# Substitutions in a nanobody against the YtzH-like protein

Our target is the YtzH-like protein from Bacillaceae.

Target sequence: MPLTTKDQMNVLYDLLTEHAEECCGSVSEYQQIQRLARSLLSKKAINNDDFLQVLPQIYDYGRDGEVSNNDSNYVTSNQDQLNEWINSIQNSNY

Starting nanobody, numbered sequentially along its chain: QVQLQESGGGLVQAGGSLRLSCTASGRTSSIFLMGWFRQAPGKEREFVATVFWDGDDTDYADSVKGRFTISRDNAKNTVYLQMNSLKPEDTAVYYCAALFATDESYRNVKLYWGQGTQVTVSS

Predicted structure:
Amino acid sequence: MPLTTKDQMNVLYDLLTEHAEECCGSVSEYQQIQRLARSLLSKKAINNDDFLQVLPQIYDYGRDGEVSNNDSNYVTSNQDQLNEWINSIQNSNY
Amino acid sequence: QVQLQESGGGLVQAGGSLRLSCTASGRTSSIFLMGWFRQAPGKEREFVATVFWDGDDTDYADSVKGRFTISRDNAKNTVYLQMNSLKPEDTAVYYCAALFATDESYRNVKLYWGQGTQVTVSS
Repeated sequence: MPLTTKDQMNVLYDLLTEHAEECCGSVSEYQQIQRLARSLLSKKAINNDDFLQVLPQIYDYGRDGEVSNNDSNYVTSNQDQLNEWINSIQNSNY
Repeated sequence: QVQLQESGGGLVQAGGSLRLSCTASGRTSSIFLMGWFRQAPGKEREFVATVFWDGDDTDYADSVKGRFTISRDNAKNTVYLQMNSLKPEDTAVYYCAALFATDESYRNVKLYWGQGTQVTVSS
């Protein structure tokens, strides 16, 4: 069963929240963040909503994280941004 | 400050093929993705296909999978849509769209639309 846009946003929210709370990511998590952000960008471009402005940043976070060699400093250096993205996802649904 | 120019639309018989092109000009240094959308009379604009500018990741609407292929030429800032096995329901104005970042942090992005090119598929 394919994931809905709402399901994809919920998974993305959960991944970013785990990174913000636990300071660490894995390559597979960074790759999943990239895939989710890409899929949401393709589906959301027509609506021009404010959440669309942060999806490219979230994609870039996943891409840079994937090559960060699992450095926990990478996640903590992005803590403020993670919290902003989490809030943006929260405010874009319901 | 960014302009998108579509070309390649026209009239074609069902079962035929067309290739659309869209070229970005102006301040094009930070294209993030480009894609195609379409709008039939009396319907809302709908997603057709996208491609990311830093890789070969593509996405397609279910209604066009296997028939349409999106591709890119980064040197020319151009995206293409190869449309095969065209059906009358593919008749629409096709719009090019591009998402640009104005800096490397992606904090300032802009969504741009072309003026559209008509595709008409006759039975």

The structures and binding effects that follow, however plausible, are computed rather than measured.

## 1. F32L and F52I

We begin with F32L in the binder's CDR1 and F52I in CDR2: predicted binding goes down. Neither the starting design nor this variant can be placed reliably on the target, so contacts cannot tell us why. We keep the start.

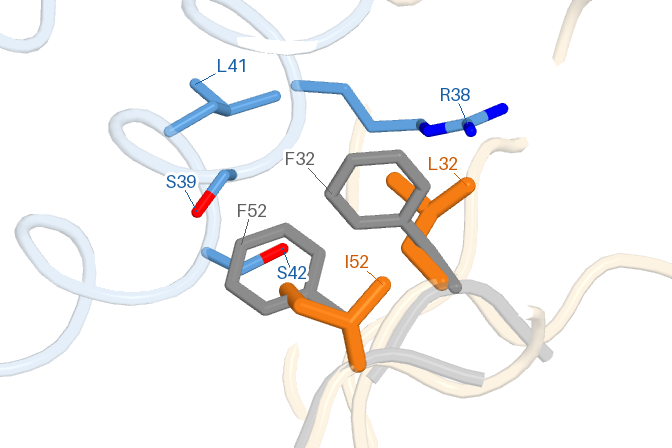
F52I and F32L, with the old binder laid onto the new pose, old side chains gray, new ones orange, and target R38, S39, L41 and S42 blue. Only one of the repeated predictions is pictured each time, with dashes for its possible hydrogen bonds; only those that persist from model to model count as bonds in the text.

## 2. F52Y and V109H

Carrying F52Y and, in CDR3, V109H, the binder is predicted to bind less well than the start. Both side chains become more polar, but we have no dependable complex in which to interpret that.

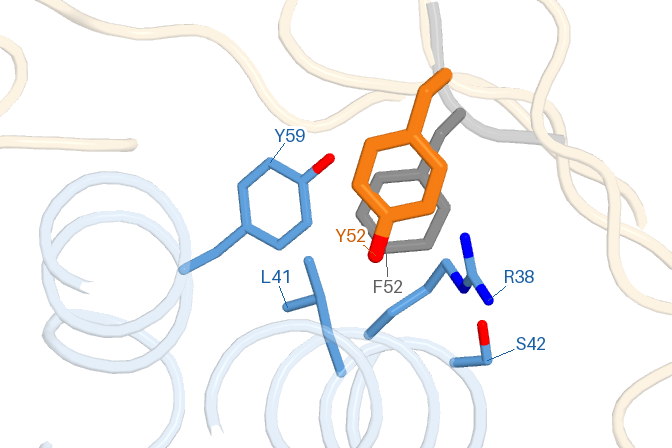
F52Y with target R38, L41, S42 and Y59.

## 3. F52D and R107H

Now put F52D and CDR3's R107H on the binder: computed binding is down against the start. The pair makes the nanobody more negative, and where it sits remains uncertain.

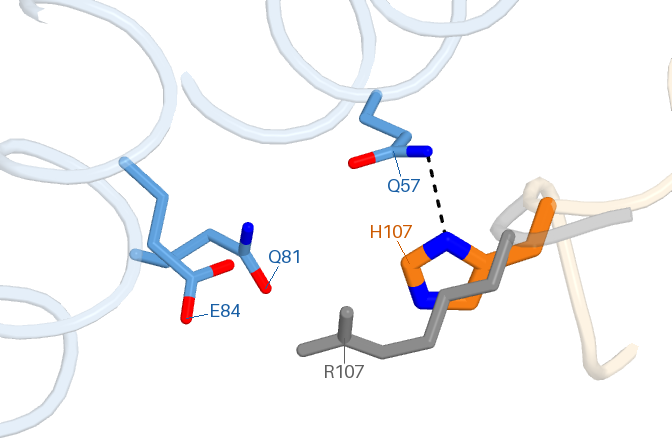
R107H with target Q57, Q81 and E84.

## 4. F32N and T58K

Given F32N and CDR2's T58K, the variant is expected to fall short of the start. We lose an aromatic ring and add a charge, again without trustworthy contacts to explain the result.

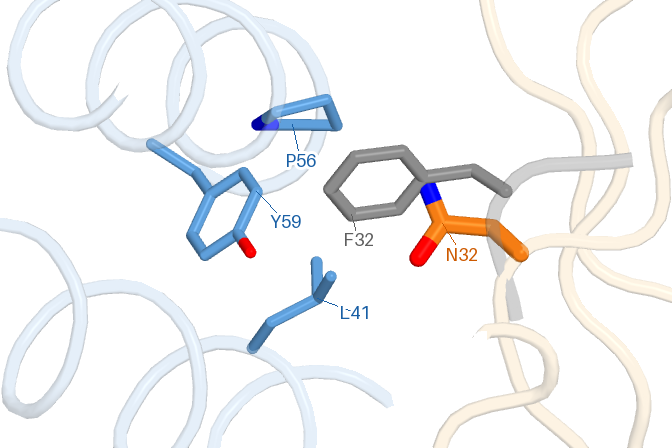
F32N with target L41, P56 and Y59.

## 5. F32P and D54N

A note on F32P with CDR2's D54N: predicted binding stays about where it was. Proline restricts the backbone and asparagine removes a charge, yet no clear binding mode emerges. The start remains the best design so far.

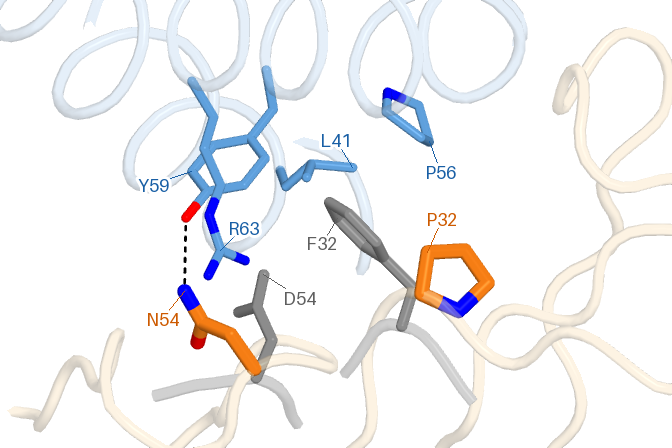
F32P and D54N with target L41, P56, Y59 and R63.

## 6. A101W and N108S

Carrying A101W and N108S in CDR3, the binder improves on the start in predicted binding, and we now have a credible complex. Its W101 rests against target P56, while its S108 only grazes target Q53.

An indole against a proline ring is a favorable pairing, so tryptophan is a plausible contributor, though we cannot separate the substitutions. Both go forward.

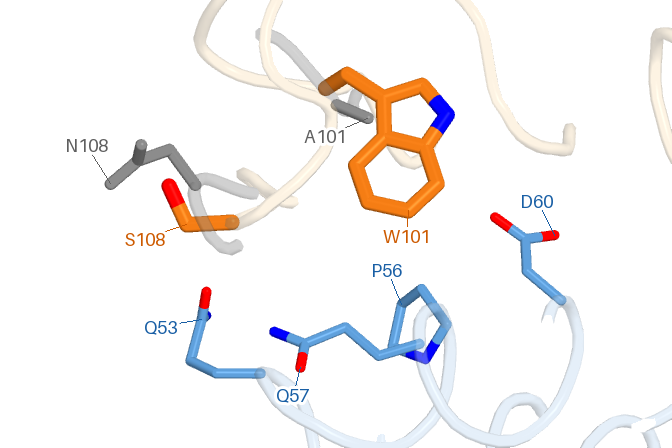
A101W and N108S with target Q53, P56, Q57 and D60.

## 7. Y106K and V109T

Next, Y106K and V109T in the binder's CDR3: modelled binding is sharply up against the best design so far.

Binder Y106 had no persistent contact, whereas K106 makes a backbone hydrogen bond to target Q57. Binder V109 lay against target Q53 and P56, with a backbone hydrogen bond to Q53; T109 keeps P56 and bonds instead to the backbone of target L52. Perhaps the pair seats the loop better. We keep both.

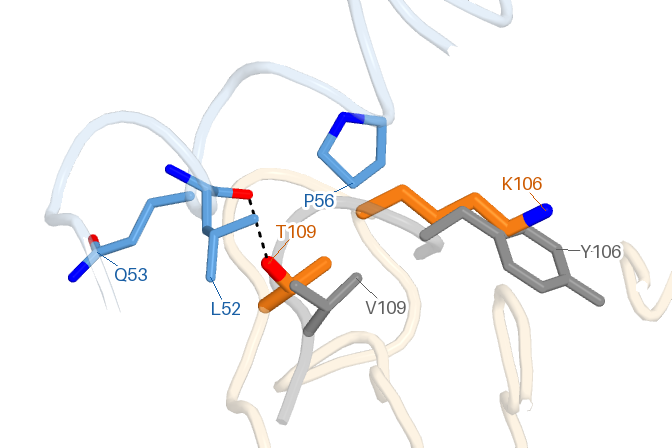
V109T and Y106K with target L52, Q53 and P56.

## 8. F32L and L111I

Given F32L and CDR3's L111I, we expect binding to fall far short of the best design so far. Binder F32 had nestled against target L41, P56 and Y59, and binder L111 against target A45, N48 and L52. Now the complex is no longer reliably predicted. Both replacements are hydrophobic, which suggests that shape matters too.

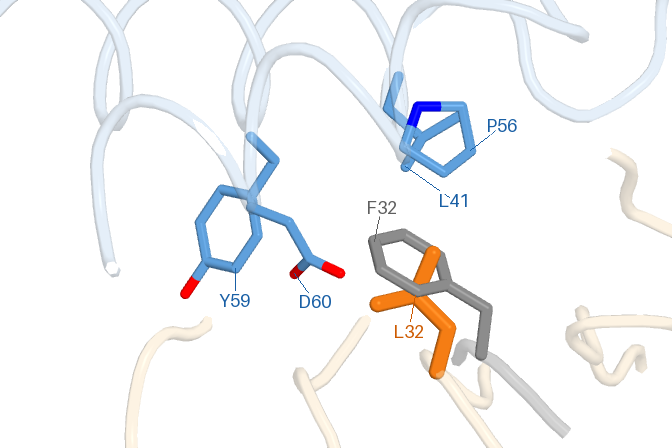
F32L with target L41, P56, Y59 and D60.

## 9. D57L and T58E

Consider D57L and T58E in CDR2: predicted binding drops steeply. Binder D57 lay against target R38, formed a salt bridge with it, and hydrogen-bonded to target Y59. Leucine offers only packing against Y59. Binder T58 brushed R38, while E58 finds no lasting partner.

New hydrogen bonds to target S42 apparently cannot offset these losses and others in CDR3.

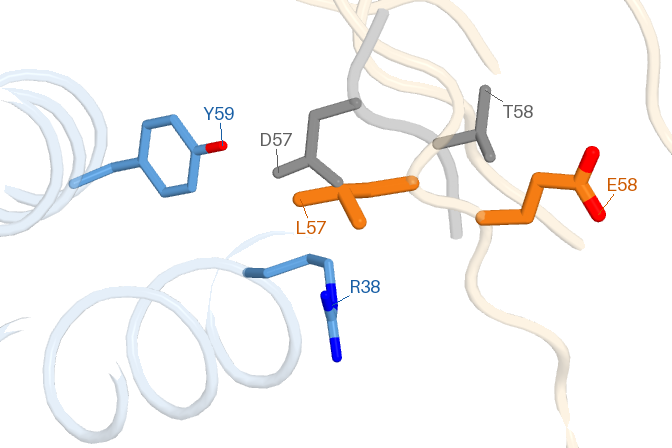
D57L and T58E with target R38 and Y59.

## 10. D54E and W101Q

Carrying D54E and W101Q, the binder is greatly impaired in predicted binding relative to the best design so far. Its position 54 loses a faint contact with target R63. Its W101 had covered target P56 and Q57, whereas glutamine merely skims P56 and D60. Binder F32 also leaves target L41. Losing the broad ring is a likely cause, though it is not tested alone.

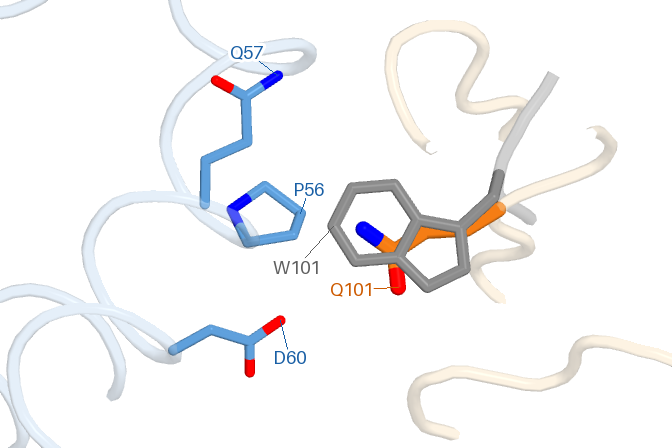
W101Q with target P56, Q57 and D60.

## 11. D57E and L111I

With D57E and L111I on the binder, computed binding is far below the best design so far. Glutamate preserves the salt bridge to target R38 and the hydrogen bond to Y59, but no longer packs against R38. Isoleucine retains target A45 and L52 but loses N48.

Binder L33 also leaves target L41, while CDR3 gains contacts with target Q53 and P56. The contacts only partly explain so large a fall.

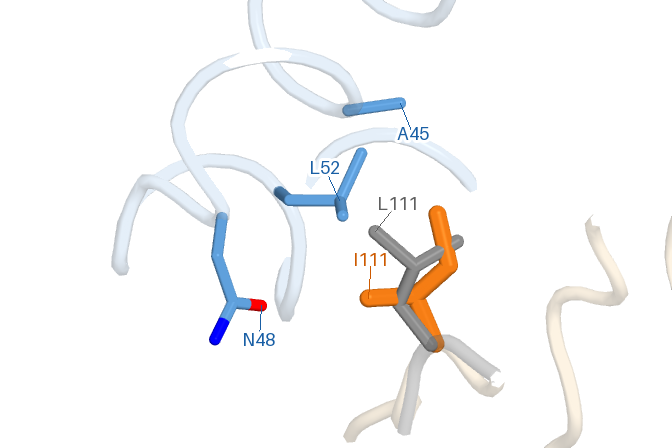
L111I with target A45, N48 and L52.

## 12. F52I and G55V

Given F52I and G55V in CDR2, the variant is expected to surpass the best design so far. Binder F52 touched target R38, L41 and Y59; isoleucine keeps R38 and Y59. Binder V55 reaches target R63, where glycine made no stable contact.

That added packing may help. Recall that F52I accompanied a predicted loss in variant 1, so its partner substitution or background seems to matter. We carry both forward.

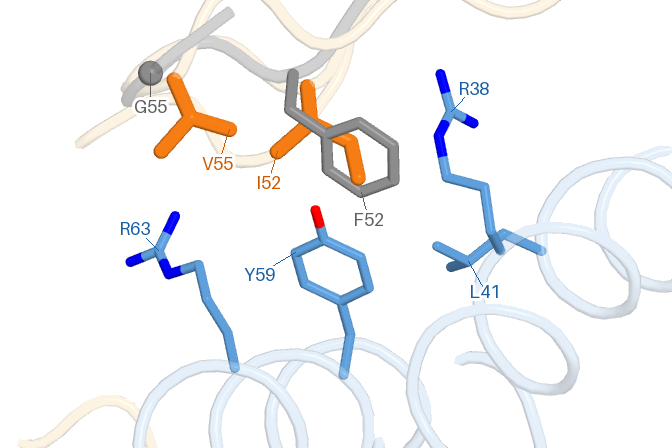
F52I and G55V with target R38, L41, Y59 and R63.

## 13. T109V and K110D

Turn to T109V and K110D in CDR3: predicted binding goes up. The restored valine gives up threonine's bond to target L52, keeps P56, and regains its packing and backbone hydrogen bond with Q53. Neither lysine nor aspartate at binder position 110 steadily touches the target.

Meanwhile, binder V55 loses target R63, and binder K106 its bond to target Q57. The charge reversal might help, but the contacts do not settle it. Both substitutions stay.

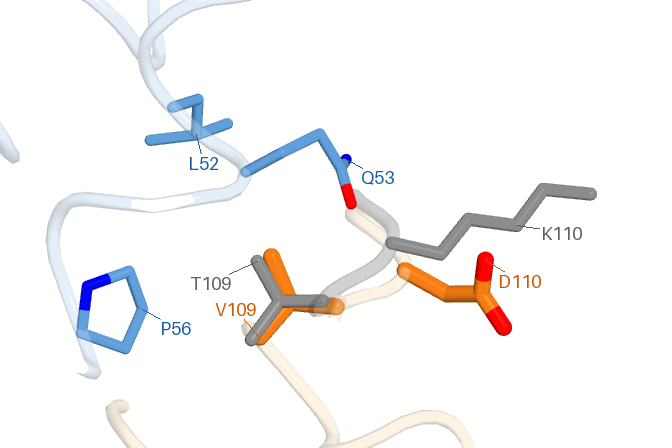
T109V and K110D with target L52, Q53 and P56.

## 14. F32M and L111F

Carrying F32M and L111F, the binder is modelled as much weaker than the best design so far. Methionine holds target L41 and P56 but loses Y59; phenylalanine holds target A45 and N48 but loses L52. Binder V109 also leaves P56. Despite new hydrogen bonds from binder T50 to target R38, the nonpolar surfaces seem to fit less well.

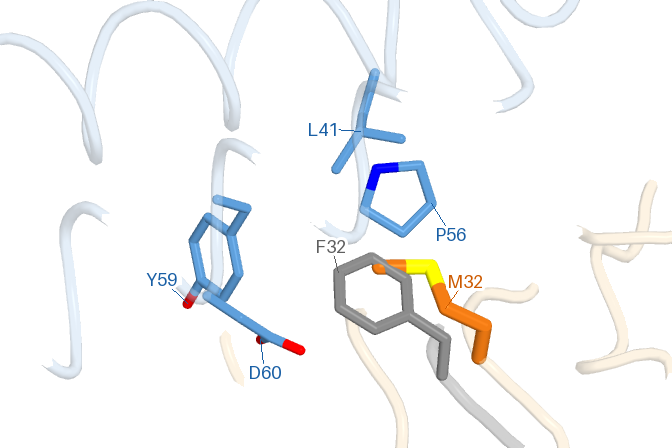
F32M with target L41, P56, Y59 and D60.

## 15. L99G and L111S

Put L99G and L111S in the binder's CDR3: predicted binding is far down against the best design so far. Both leucines had contacted target L52, with binder L111 also meeting target A45 and N48. The variant cannot be positioned with confidence, plausibly because glycine and serine supply too little hydrophobic surface.

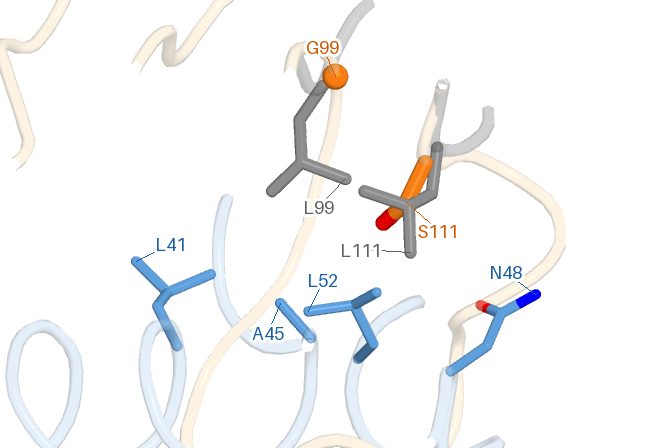
L111S and L99G, laid onto the earlier design's pose, with target L41, A45, N48 and L52.

## 16. T58L and L111W

Given T58L and L111W, the variant is expected to trail the best design so far. Binder T58 had a backbone hydrogen bond to target R38, which leucine scarcely reaches. Tryptophan keeps target A45 and L52 and bonds to the A45 backbone, but loses N48. Binder L99 also loses target L52, so the larger ring may disturb neighboring packing.

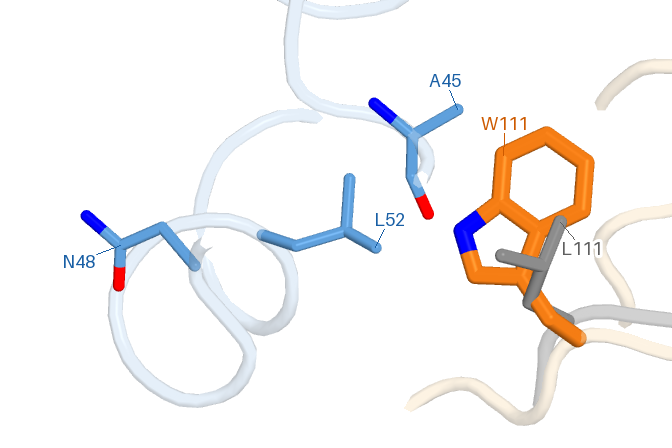
L111W with target A45, N48 and L52.

## 17. R107Y and L111A

Take R107Y and L111A: predicted binding falls a long way. Binder position 107 keeps its backbone hydrogen bond to target Q57. Alanine, however, gives up target A45, N48 and L52 for a glancing touch on I46. That lost packing is the likelier explanation, although the substitutions come together.

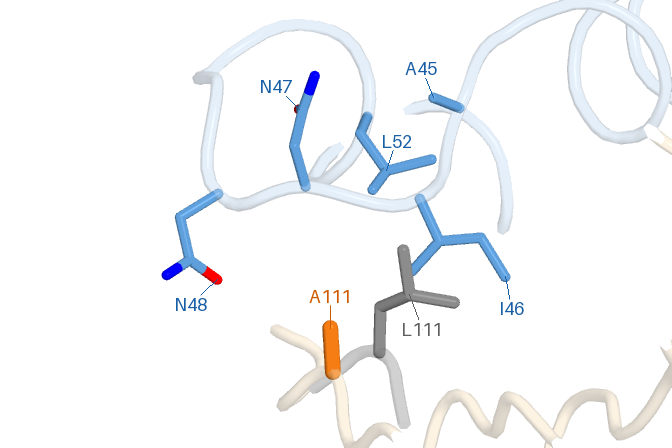
L111A with target A45, I46, N47, N48 and L52.

## What this target wants

Variant 13 is our best design overall, with a confidently modelled interface and far better predicted binding than the start. It carries F52I, G55V, A101W, Y106K, N108S and K110D.

Final sequence: QVQLQESGGGLVQAGGSLRLSCTASGRTSSIFLMGWFRQAPGKEREFVATVIWDVDDTDYADSVKGRFTISRDNAKNTVYLQMNSLKPEDTAVYYCAALFWTDESKRSVDLYWGQGTQVTVSS

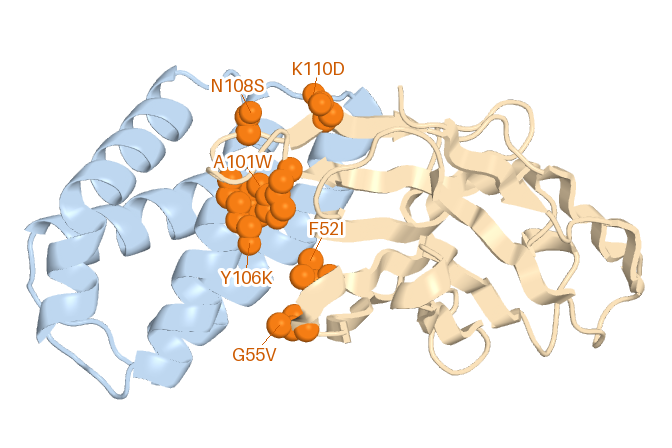
The whole final complex, with the target pale blue, the binder pale orange, and side chains that differ from the start as orange spheres.

The predictions favor closely fitted nonpolar side chains along the target's helices. On the binder, that means aromatic F32 against target L41, P56 and Y59, a broad W101 ring on target P56, and leucines at 99 and 111 around target L52, with L111 reaching target A45 and N48. Binder L33, I52 and framework F37 and F47 extend this surface.

They also favor a short acid, binder D57, meeting target R38 and Y59. Backbone hydrogen bonds join binder T58, R107 and V109 to target R38, Q57 and Q53, respectively, and a small branched side chain suits binder position 109.

Because every variant pairs substitutions, lessons about single positions remain inferences. Still, the predictions argue against removing the binder's rings at 32 and 101, lengthening or neutralizing D57, or replacing L111, whether with something smaller, larger or just differently branched.